Interviewer: A tyrosine sits among acidic residues on a helix of our target, a DUF1232 domain-containing protein from Euzebyales.

The target sequence: MRAAETDGGAAHALLRLVADVGLLLKDLATDPRVPGRDRLAAALAVAYLASPVDVIPDWILGAGQADDVMVAVVAFRRLLHGAGYDVIYELWRGTDEGLALVLTLAGVQE

The starting nanobody: QVQLQESGGGLVQAGGSLRLSCAASGSSFIFSAMGWYRQAPGKQREFVAISRSSGTAYAGSVKGRFTISRDNAKNTVYLQMNSLEPEDTAVYYCNVRDDYPQYWGQGTQVTVSA

Numbering each chain sequentially, how do they meet?

Designer: That tyrosine is Y89, and the binder's CDR2 loop covers it along with target D86 and D96. Framework Y37 and F47 meet target E90, while CDR3 reaches target R16 and D20. All structures and binding effects here are computed predictions, not measurements.

Interviewer: Is the Y58->F/D99->G variant going to bind the target worse?

Designer: No, it is predicted to bind better, and becomes the parent sequence. Binder position 58 hydrogen-bonds to target D86 through its backbone, so that bond survives losing the hydroxyl. In CDR3, glycine gives up a salt bridge to target R16 and only grazes R16 and R93. These contacts don't explain the gain.

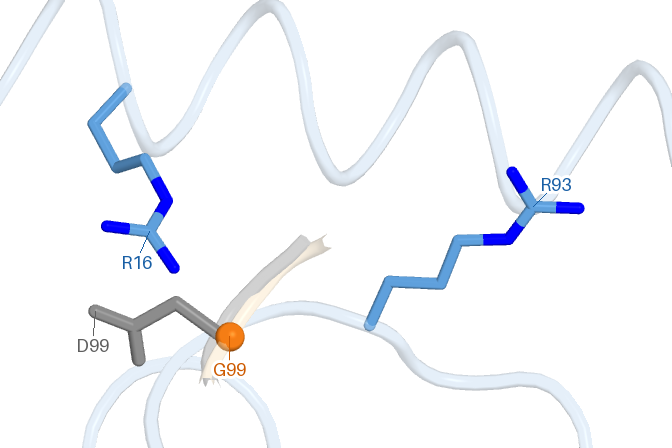
Binder D99->G near target R16 and R93, with the old side chain gray, the new orange and target residues blue. Dashes in these pictures mark polar contacts in a single prediction; the discussion ignores those that don't recur across predictions.

Interviewer: Does S54->Y/F58->W outperform the parent sequence at binding?

Designer: No, it is expected to underperform. In CDR2, S54 hydrogen-bonds to target Y89 and D96. Tyrosine instead rests against those two and L99, while binder W58 keeps the backbone bond. The new packing may not repay the lost hydrogen bonds, though neither mutation is isolated.

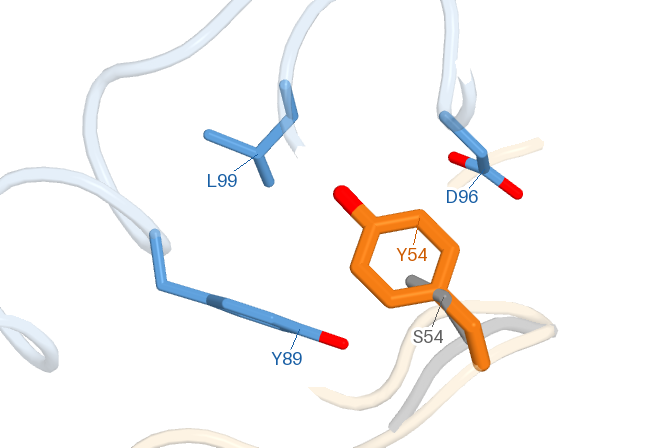
Binder S54->Y with target Y89, D96 and L99.

Interviewer: How does R52->K/S54->D/D98->I change binding?

Designer: It sharply erodes predicted binding, leaving no reliable placement. In the parent sequence, R52 forms a salt bridge with target D96 and bonds to the backbone of W92. Lysine offers fewer hydrogen-bonding directions, and aspartate at 54 could repel target D96. Binder D98 has no lasting contact to lose.

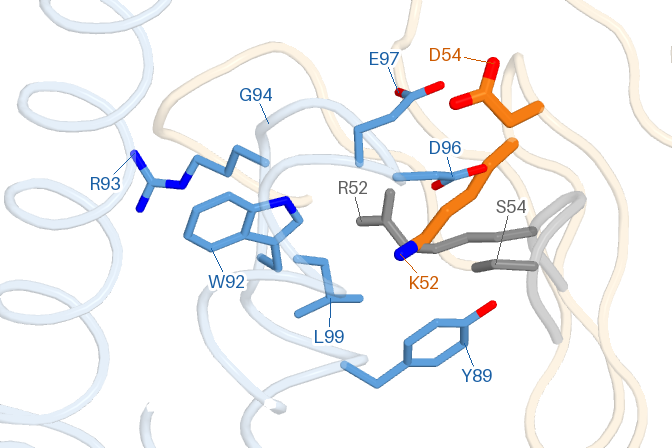
Binder R52->K/S54->D with target Y89, W92 and D96.

Interviewer: Is I50->V/G99->R/Y100->W likely to strengthen binding?

Designer: No, it is predicted to weaken it greatly, and the docking becomes uncertain. Binder I50 normally touches target E90, while Y100 hydrogen-bonds to target D20 and lies against L23 and R93. Tryptophan lacks tyrosine's hydroxyl, and the new arginine might be repelled by target R16 and R93.

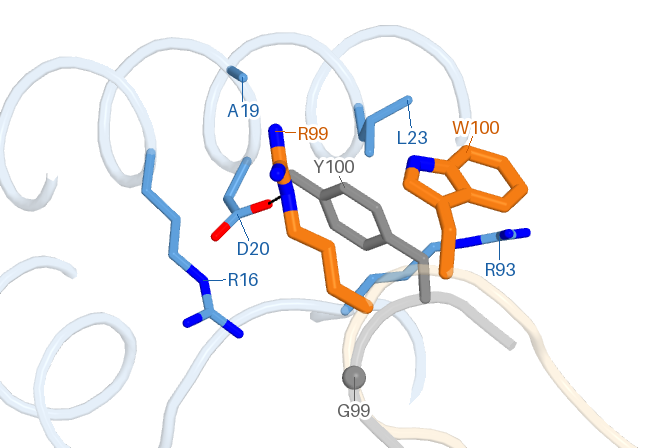
Binder G99->R/Y100->W with target R16, D20, L23 and R93.

Interviewer: Could G55->R/Y100->M weaken the interaction?

Designer: Yes, severely, according to the prediction, which finds no dependable arrangement. Binder G55 bonds to target Y89 through its backbone, where arginine may not fit. Methionine removes both the ring and the hydroxyl facing target D20. Either could be responsible.

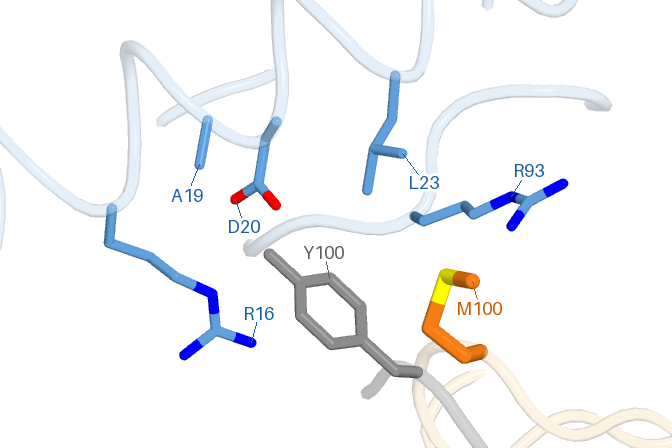
Binder Y100->M with target D20, L23 and R93.

Interviewer: Any binding penalty from A33->G/S54->V/R97->E?

Designer: Yes, a large predicted penalty, with no trustworthy complex to inspect. CDR3's R97 forms a salt bridge with target E90, so reversing its charge plausibly brings repulsion. Valine also removes the binder's S54 hydroxyl, while A33 in CDR1 has no regular target contact.

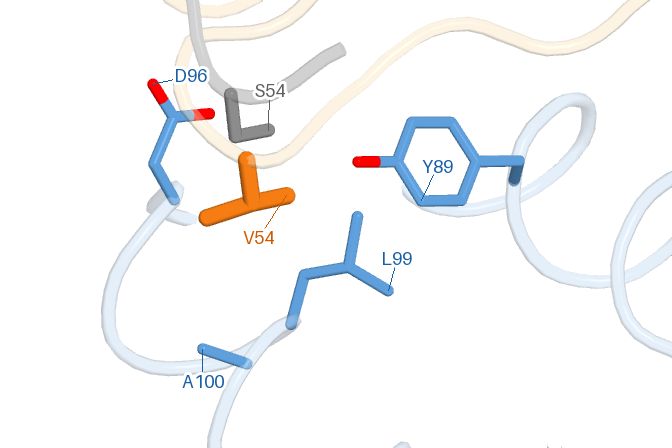
Binder S54->V with target Y89, D96, L99 and A100.

Interviewer: Is the S53->Q/S54->D/G99->P variant going to bind worse?

Designer: Yes, it is modelled as worse. Both CDR2 serines lose their hydrogen bonds to target D96, and their replacements hardly reach the surface. Proline meets target G94 and binder S32 picks up a bond to D96, but Y100 loses its packing against target L23 and R93. Small hydroxyls seem to suit that aspartate better.

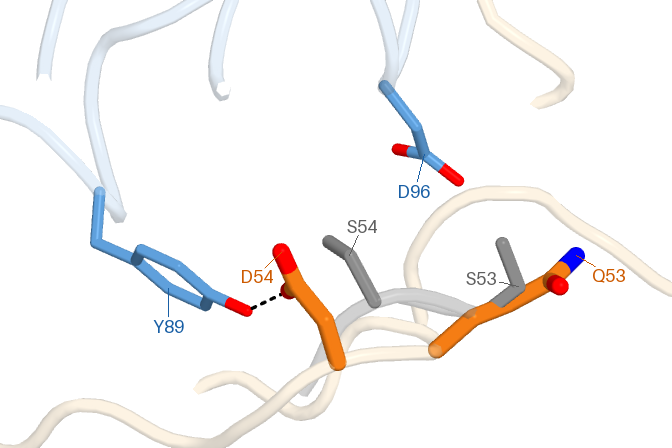
Binder S53->Q/S54->D with target Y89 and D96.

Interviewer: Does S54->V/F58->Y outperform the parent sequence?

Designer: No, its computed binding is weaker. Valine touches target D96 but makes neither of serine's hydrogen bonds. Binder R52 loses its salt bridge to D96, though it gains a bond to the Y89 backbone. That trade may be costly, but restoring the binder's Y58 could also matter, despite its unchanged backbone bond.

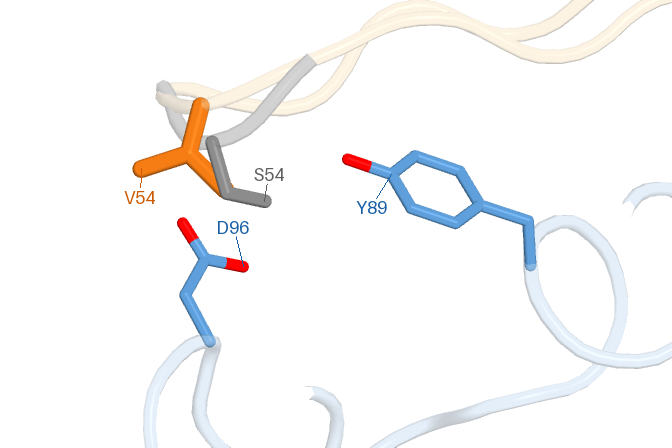
Binder S54->V with target Y89 and D96.

Interviewer: Briefly, what does G55->I/G99->T do to binding?

Designer: It erodes predicted binding badly, and the nanobody finds no clear position. Binder G55 lies against target Y89, and G99 skims target R16 and R93. Branched side chains may crowd those spots or restrict backbone shapes that glycine allows.

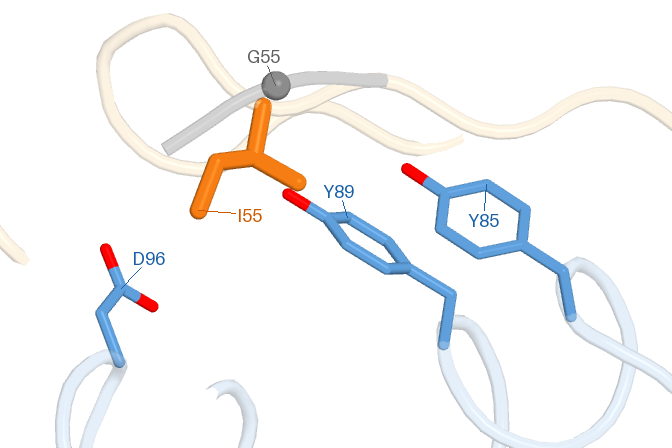
Binder G55->I with target Y85, Y89 and D96.

Interviewer: Is S32->D/S54->V/A57->G likely to strengthen binding?

Designer: Yes, a large gain is predicted, and this becomes the parent sequence. V54 now nestles against target Y89, L99, A100 and L103, a hydrophobic patch suited to valine, and its backbone bonds to Y89. In CDR1, D32 makes contacts serine did not, touching target T95 and bonding to the D96 backbone despite their like charges. Binder G57 gives up most of alanine's packing on target D86 and Y89, G55 and T56 lose backbone bonds, and R97 loses its salt bridge. Since both earlier V54 variants fare worse, I infer that D32, G57 or both let valine reach the patch.

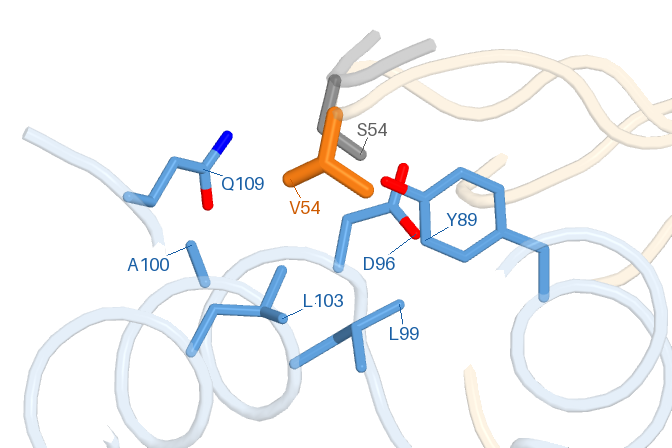
Binder S54->V with target Y89, L99, A100 and L103.

Interviewer: Could G99->L/Y100->D weaken the interaction?

Designer: Yes, it is expected to weaken it greatly, with no convincing docking. Aspartate removes the ring lying against target R93 and G94, and would put negative charge beside target D20. Leucine adds bulk where glycine only brushes the surface.

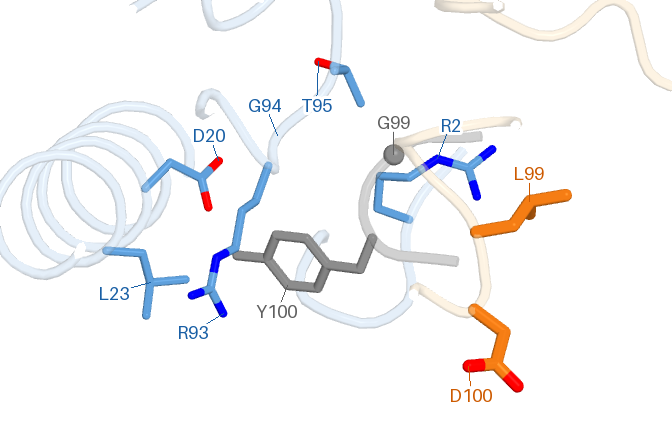
Binder G99->L/Y100->D with target D20, R93 and G94.

Interviewer: Any binding penalty from A33->G/D98->E?

Designer: None; it's a predicted bonus, and both mutations join the parent sequence. Neither position holds a consistent target contact before or after. Binder D32 gains packing against target D96, and I50 loses it against E90. An indirect effect on loop shape is possible, but the contacts don't settle it.

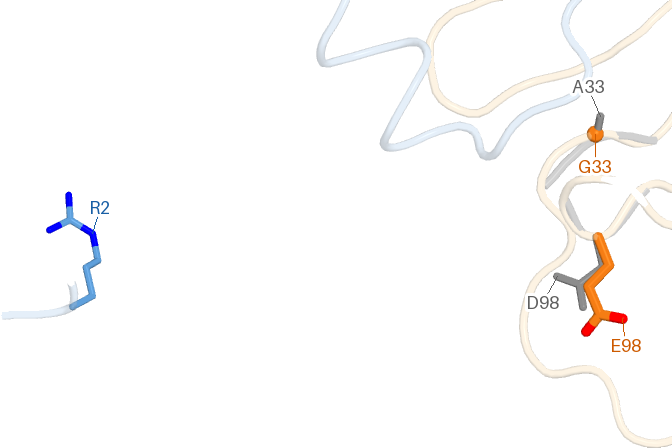
Binder A33->G/D98->E with target R2.

Interviewer: Is the D32->N/G99->I variant going to bind worse?

Designer: Yes, far worse in the prediction. Asparagine loses aspartate's hold on target T95 and D96, although binder F31 gains a backbone bond to D96. Isoleucine finds no stable partner, binder Y100 lets go of target D20, and R97 loses its bond to target W92 and approaches the positive R93. Both loops appear disturbed.

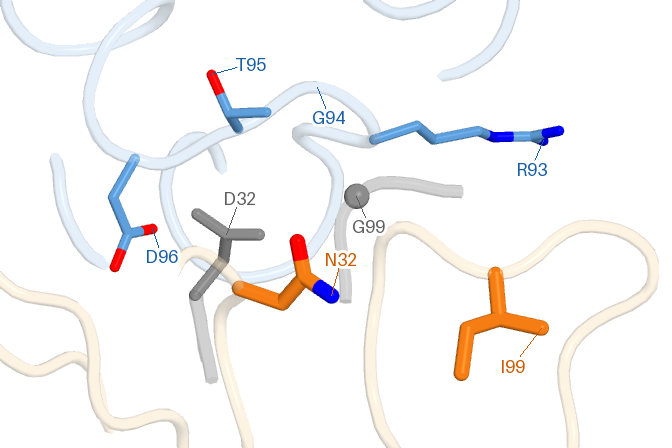
Binder D32->N/G99->I with target R93, G94, T95 and D96.

Interviewer: Does R52->K/Y100->F outperform the parent sequence?

Designer: No, it is predicted to underperform by a wide margin, with no reliable placement. Binder R52 bonds to the backbones of target Y89 and W92 while pairing with D96, a network lysine probably cannot span. Phenylalanine keeps the ring but lacks a hydroxyl for target D20. Either loss could dominate.

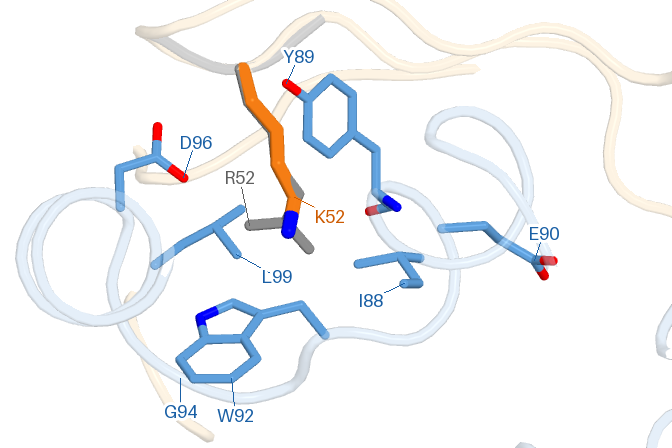
Binder R52->K with target Y89, W92 and D96.

Interviewer: In short, how does I50->V/S53->E change binding?

Designer: It strongly erodes modelled binding. Valine preserves isoleucine's contact with target Y89. Glutamate keeps the backbone bond to target D96 but replaces serine's side-chain bond with a like charge, and binder D32 loses its packing there. Repulsion seems the likelier cause.

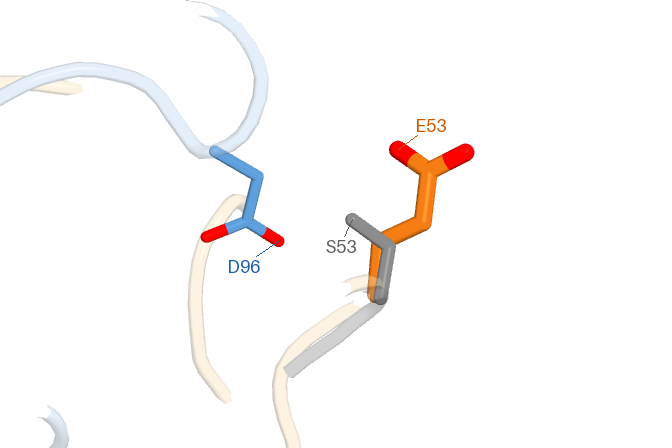
Binder S53->E with target D96.

Interviewer: Is G55->Y/G99->P/Y100->I likely to strengthen binding?

Designer: No, much weaker binding is expected, and no clear complex emerges. Isoleucine cannot reproduce binder Y100's hydrogen bond to target D20. Tyrosine adds bulk near target Y89 and proline stiffens CDR3, so all three could contribute.

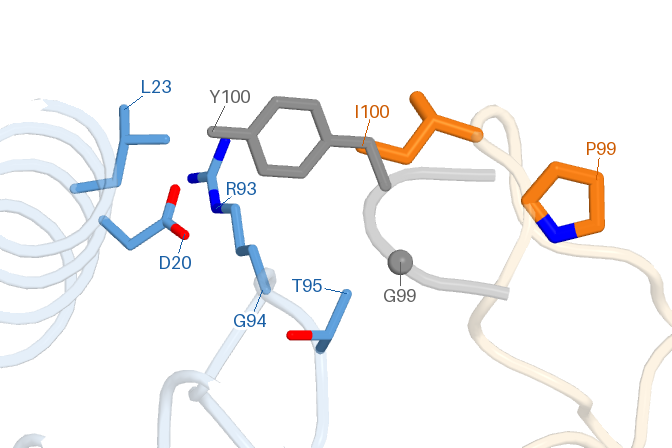
Binder G99->P/Y100->I with target D20, L23 and R93.

Interviewer: Which design is best overall?

Designer: The one carrying S32->D/A33->G/S54->V/A57->G/Y58->F/D98->E/D99->G. It is predicted to bind far better than the start, with a confidently modelled interface.

Its sequence: QVQLQESGGGLVQAGGSLRLSCAASGSSFIFDGMGWYRQAPGKQREFVAISRSVGTGFAGSVKGRFTISRDNAKNTVYLQMNSLEPEDTAVYYCNVREGYPQYWGQGTQVTVSA

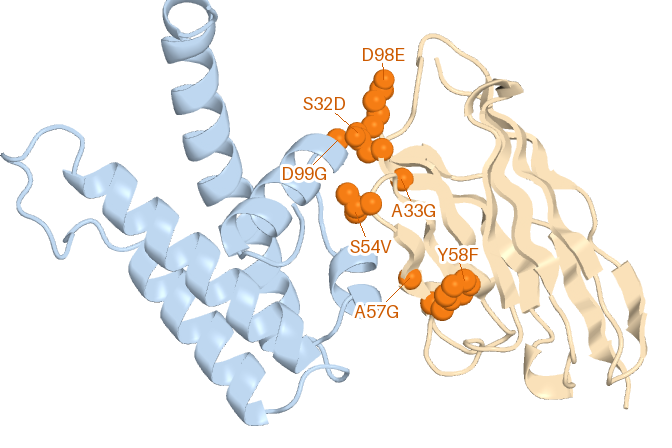
The final complex, with the target pale blue, the binder pale orange and side chains that differ from the start as orange spheres.

Interviewer: What does this target want from a binder?

Designer: The predictions favor surrounding target D96 with an arginine at binder position 52, a small hydroxyl at 53 and an aspartate at 32 that reaches its backbone. They favor valine at 54 against target Y89, L99, A100 and L103, though only in the company of D32 and G57. At binder position 100 they favor tyrosine, bonding to target D20 and resting on L23 and R93. Binder Y37, F47 and R97 hold target E90, while K63 and the backbone of F58 hold target D86.

They disfavor acids at binder positions 53, 54 and 97, lysine at 52, and replacing G55, G99 or Y100. Those warnings come from combined mutations, so each residue's share remains an inference.